# Substitutions in a minibinder against a Mangrovimonas CAP domain

The target was a CAP domain-containing protein from Mangrovimonas sp.

Target sequence: MEIDLNILERNDWELSLKILGEINSYREQKNLTVLNKDTLFVSAYAPRHYDYMIENNVINHDFFFIRKQGLTNLGTKTVGEIIAYGYPNSSSIVSAWILSDSHRKIVEGDYTHFGIGIAKDHLNRNYYTLLFYKK

Starting binder: MTKLEKRAQEVYDKAKKEYPADNGLSAFHFDDEDASFFYSEDYEGKEYELELKNGEVTFKVTPSKVANLR

Every structure here was computed, as was every verdict on whether binding rose, fell or held steady; nothing was measured.

## A27Q and F28V

With A27Q and F28V, the binder outperformed the starting design in silico. In its first strand, Ala27 had packed only against target His103, while the longer Gln27 also reached Ile82, Ser102 and Ile106, plausibly filling unused space. Val28, a natural strand former, traded target Phe65 for Glu81 and kept the backbone pairing. This variant became the incumbent, the design to beat.

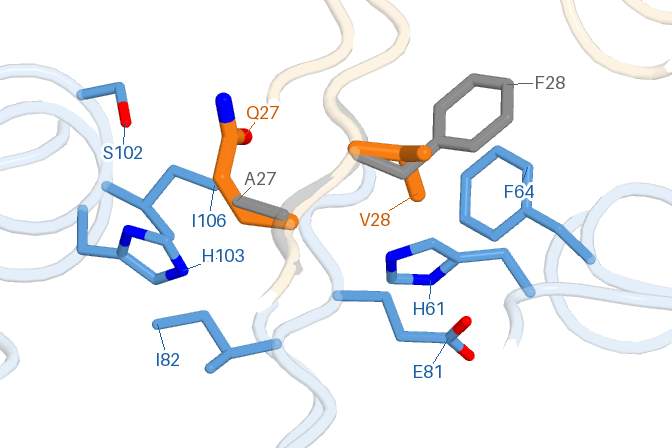
F28V and A27Q near target His61, Phe64, Glu81, Ile82 and His103, with old side chains gray, new ones orange and target residues blue. In every panel, a dashed line is a polar contact in that particular model; some don't hold up in repeat predictions, and the text doesn't count them.

## V11L, A21S, L25I and A35G

The combination of V11L, A21S, L25I and A35G scored above the incumbent. Binder Leu25 had lain against target Ala84 and Tyr87, whereas Ile25 met Ala96, Trp97 and His103, perhaps a snugger home for a branched hydrophobic group. Ser21 preserved the loop's contact with target Ile59, and positions 11 and 35 made no lasting contact. All four were carried forward.

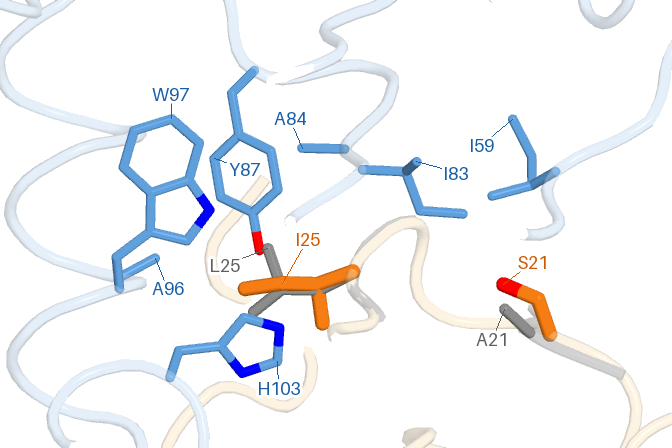
L25I and A21S with target Ile59, Ala84, Tyr87, Ala96, Trp97 and His103.

## E5L, F38V, E47K and R70N

Together, E5L, F38V, E47K and R70N were expected to hurt binding. Leu5, in the binder's helix, still touched target Lys68 but could not form glutamate's salt bridge. Lys47 lost the hydrogen bonds to target Ser100 and Ser102, while Val38 and Asn70 fell out of contact. Any of these losses could have mattered, and the incumbent stayed.

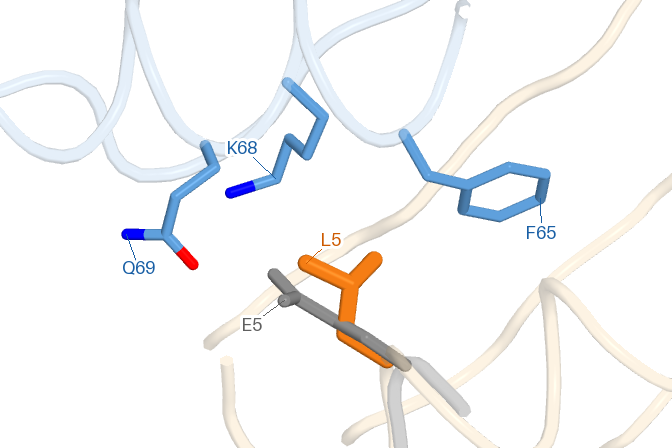
E5L beside target Phe65, Lys68 and Gln69.

## F37I and F38Y

The variant carrying F37I and F38Y scored far below the incumbent. In the binder's second strand, Ile37 still packed against target Phe65, but Tyr38 only grazed Lys105, where phenylalanine had rested. Binder Asp13 also came near target Asp62, a potentially repulsive pairing. These modest shifts did not clearly account for so large a drop.

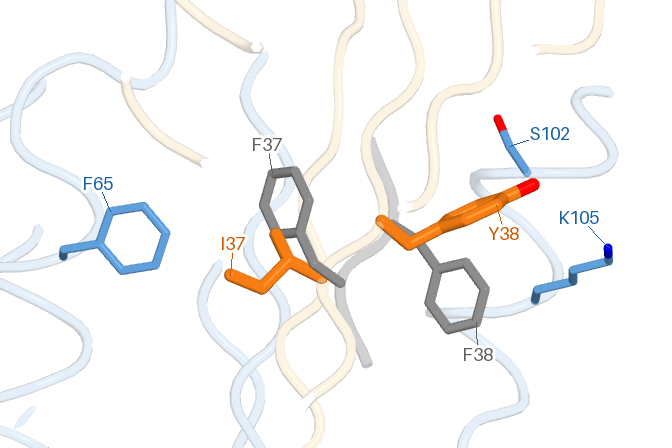
F38Y and F37I with target Phe65, Ser102 and Lys105.

## Y12V and E49K

Y12V with E49K underperformed badly in silico. The binder's helical Tyr12 had packed against target His61 and hydrogen-bonded to its backbone, and Glu49 had touched Ser102. The variant could not be placed reliably on the target, so its contacts were unknown. Valine lacks tyrosine's reach and hydroxyl, but the charge reversal may also have contributed.

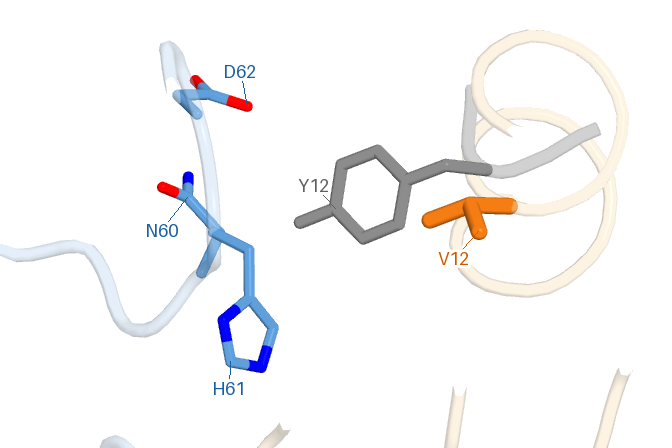
Y12V near target Asn60, His61 and Asp62, with the variant overlaid on the earlier design's pose.

## D34E and E41D

D34E and E41D were expected to help binding. Both kept their negative charge, and neither the loop position 34 nor the strand position 41 steadily touched the target before or after. A few contacts elsewhere even disappeared, including binder Glu47's hydrogen bond to target Ser100, so the interface did not explain the gain. The pair joined the incumbent.

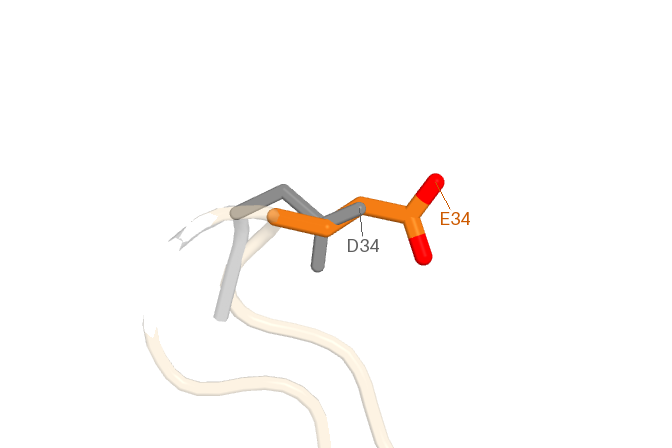
Close-up of D34E, with no target residue near enough to be drawn.

## G24M and V66F

Introducing G24M and V66F put the score far below the incumbent's. Binder Met24 kept glycine's backbone hydrogen bond to target Tyr85 and added packing along Tyr85, Gly86 and Tyr87. Phe66 lost the contact that valine had made with target Leu99. The extra bulk may have fitted poorly in either binder loop, despite the added packing.

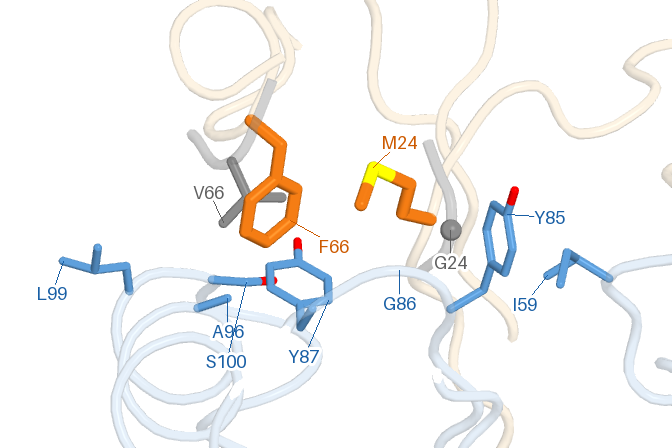
G24M and V66F with target Tyr85, Gly86, Tyr87, Ala96, Leu99 and Ser100.

## G24A, Q27N, D31E and E33D

A variant with G24A, Q27N, D31E and E33D fell far short of the incumbent in silico. Binder Ala24 kept the backbone bond, and Asn27 gained hydrogen bonds to target Ser102 and His103. However, Glu31 lost aspartate's hydrogen bond to target Thr78, and Asp33 lost the salt bridge to Lys77. Even with charge conserved, side-chain length may have affected how these groups lined up.

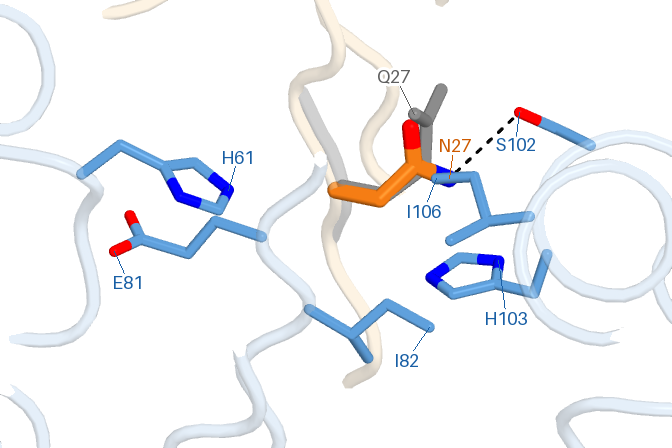
Q27N among target His61, Ile82, Ser102, His103 and Ile106.

## E5D, I25M, E47D and K65G

Predicted binding suffered heavily with E5D, I25M, E47D and K65G. Binder Asp5 retained the salt bridge to target Lys68, but Met25 left Trp97 for Ala84 and Ala96. The shorter Asp47 no longer hydrogen-bonded to target Ser102, and Gly65 had no side chain to pair with Asp101. Lost polar and aromatic contacts may have shared the cost.

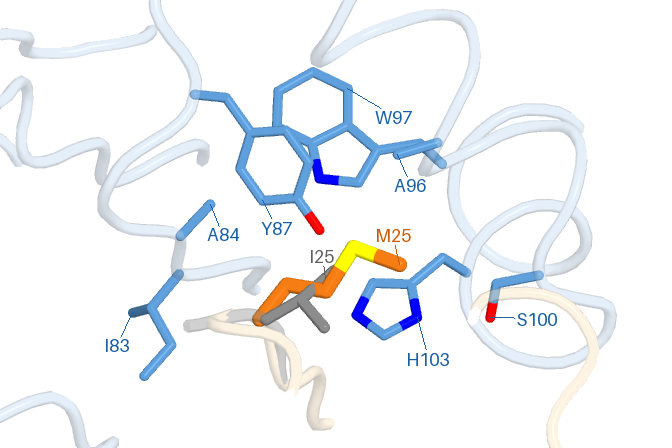
I25M with target Ala84, Ala96, Trp97 and His103.

## M1S and E33M

M1S and E33M scored well below the incumbent. At the binder's N terminus, the small Ser1 gave up methionine's packing against target Phe65. Met33 still lay against target Lys77 but had no charge for a salt bridge. Either loss could have loosened this end of the interface.

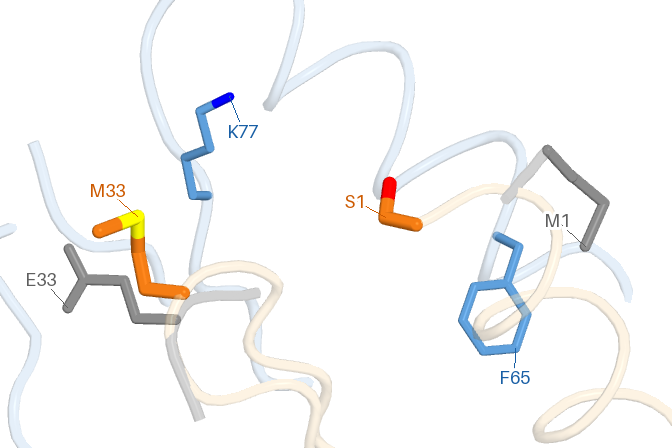
E33M and M1S with target Lys77 and Phe65.

## F30Y, F38W, E47L and K65Q

F30Y, F38W, E47L and K65Q were jointly expected to hurt a great deal. Binder Tyr30 kept phenylalanine's contacts with target Phe64, Phe65 and Lys68, while Trp38 shifted from Ser102 to Lys105. Leu47 could not hydrogen-bond to target Ser102, and Gln65 exchanged the Asp101 salt bridge for neutral hydrogen bonds, which may have been a poor trade.

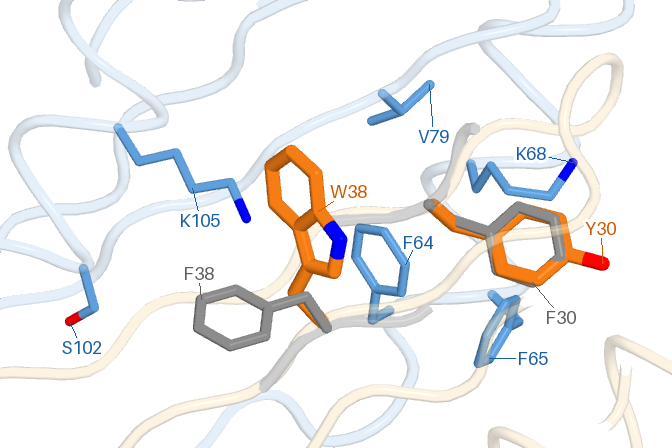
F30Y and F38W with target Phe64, Phe65, Lys68, Ser102 and Lys105.

## Q9G and L69I

In silico, Q9G with L69I underperformed by a wide margin. Binder Gln9 had packed against target Phe65, which Gly9 hardly reached, and glycine also tends to destabilize helices. Near the binder's C terminus, Ile69 settled against target Tyr87, which leucine had only brushed. The helix substitution seemed the likelier cause, though it was not tested alone.

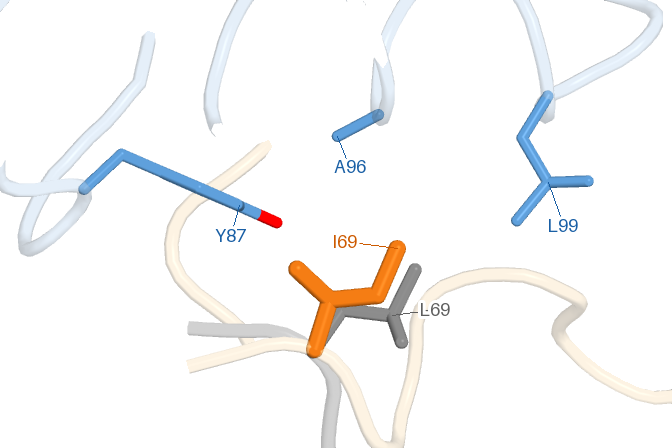
L69I beside target Tyr87, Ala96 and Leu99.

## Y12I, I25T, F30Q and K65I

The set Y12I, I25T, F30Q and K65I scored far below the incumbent. Binder Ile12 lost touch with target His61, and Ile65 packed against Leu99 instead of pairing with Asp101. Thr25 added hydrogen bonds to target Trp97 and the Ile83 backbone. Gln30 kept its neighbors, but a polar amide probably suited target Phe64 and Phe65 less than an aromatic ring.

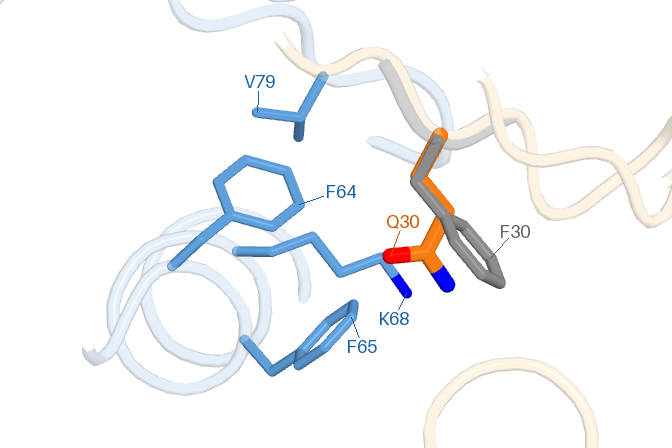
F30Q with target Phe64, Phe65, Lys68 and Val79.

## E47N and R70Q

E47N and R70Q were expected to hurt binding sharply. Asn47, in the binder's third strand, lost the hydrogen bond to target Ser102, as had every earlier replacement there, suggesting that glutamate's reach and charge both mattered. The terminal Gln70 kept arginine's hydrogen bond to the target Tyr85 backbone but no longer packed against that residue.

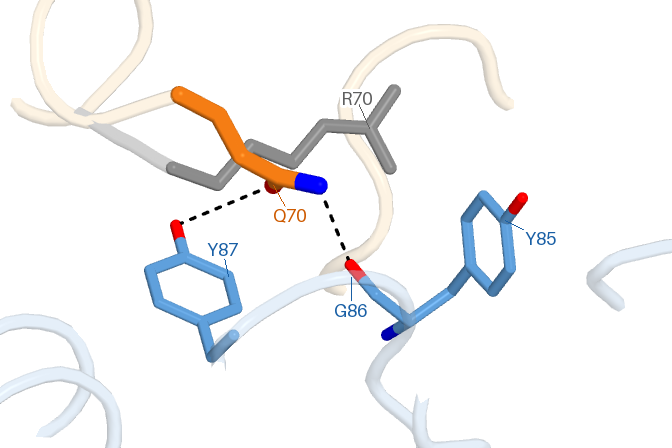
R70Q beside target Tyr85, Gly86 and Tyr87.

## G24V and F38S

With G24V and F38S, the design underperformed severely in silico. Binder Val24 added packing against target Ile59 and Tyr85, and Ser38 hydrogen-bonded to Ser102. Meanwhile, the binder's helix lost contacts from Ala8 and Gln9 to target Phe65, along with Tyr12's bond to His61. Crowding the loop or removing the ring may have displaced the helix.

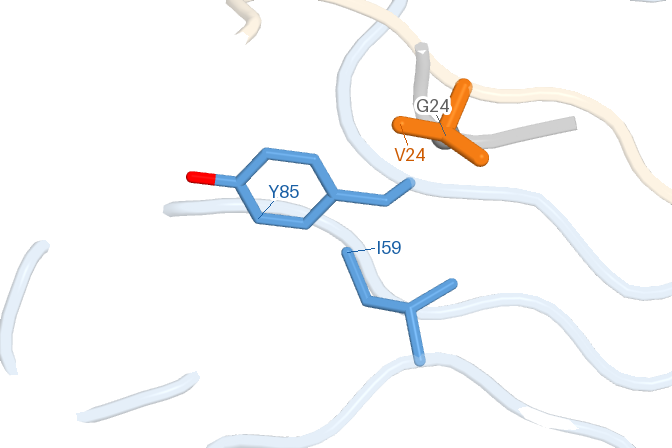
G24V with target Ile59 and Tyr85.

## Q27P, V28F, E33D and V66I

The variant with Q27P, V28F, E33D and V66I scored about level with the incumbent, which was retained. Binder Pro27, lacking a backbone NH, lost the hydrogen bond to target His61, as well as packing against Ile82 and Ile106. Phe28 regained target Phe65, Asp33 held the Lys77 salt bridge this time, and Ile66 matched valine's contacts. Gains and losses may have canceled.

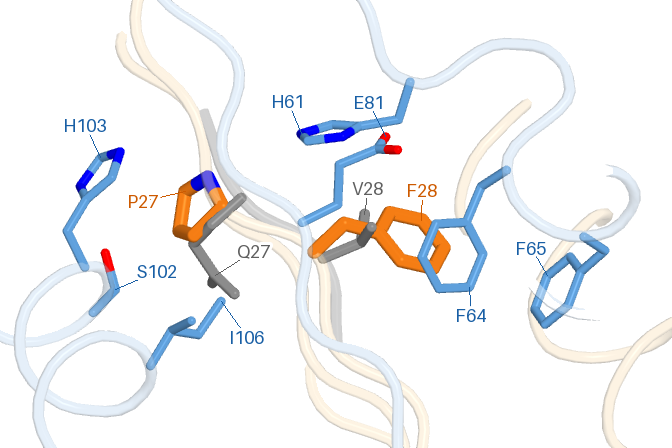
V28F and Q27P with target His61, Phe64, Phe65, Ser102, His103 and Ile106.

## The resulting design

The best design overall combined V11L, A21S, L25I, A27Q, F28V, D34E, A35G and E41D. It scored far above the start, with a confidently predicted interface.

Final binder: MTKLEKRAQELYDKAKKEYPSDNGISQVHFDDEEGSFFYSDDYEGKEYELELKNGEVTFKVTPSKVANLR

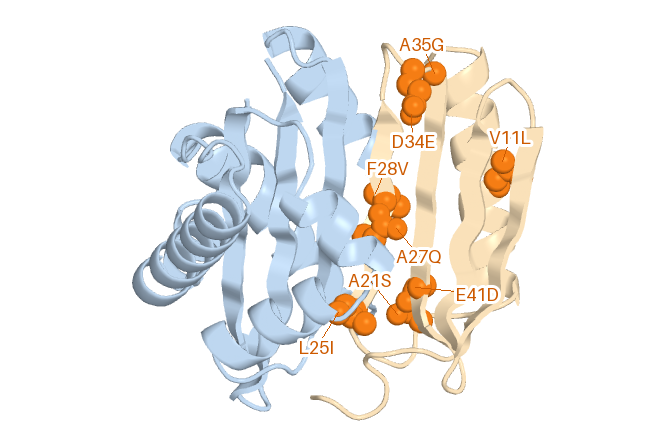
The whole final complex, with the target pale blue, the binder pale orange and side chains that differ from the start as orange spheres.

## What this target wants from a binder

Because substitutions always came in groups, preferences at single positions remained inferences. The predictions favored a binder strand and its flanking loops paired, backbone to backbone, with target Lys77, Val79, Glu81, Ile83 and Tyr85. Along this stretch they favored glycine at binder position 24, isoleucine at 25 against target Trp97, and phenylalanine at 30 against Phe64 and Phe65. Gln27 with Val28 did well, although a variant with Pro27 and Phe28 matched it.

Around that strand, the predictions favored keeping binder Met1 and Gln9 against target Phe65, Tyr12 against His61, Phe38 near Ser102, an aliphatic residue at 66 against Leu99, and Arg70 against Tyr85. The preferred polar partners were binder Asp31 for target Thr78, Glu47 for Ser102, Lys65 for Asp101, and acidic residues at 5 and 33 for Lys68 and Lys77.

The predictions argued against adding a side chain at binder position 24, replacing Tyr12, Phe38 or Glu47, and giving up salt bridges. Extra contacts alone did not signal progress, since several variants gained packing or hydrogen bonds and still scored far lower.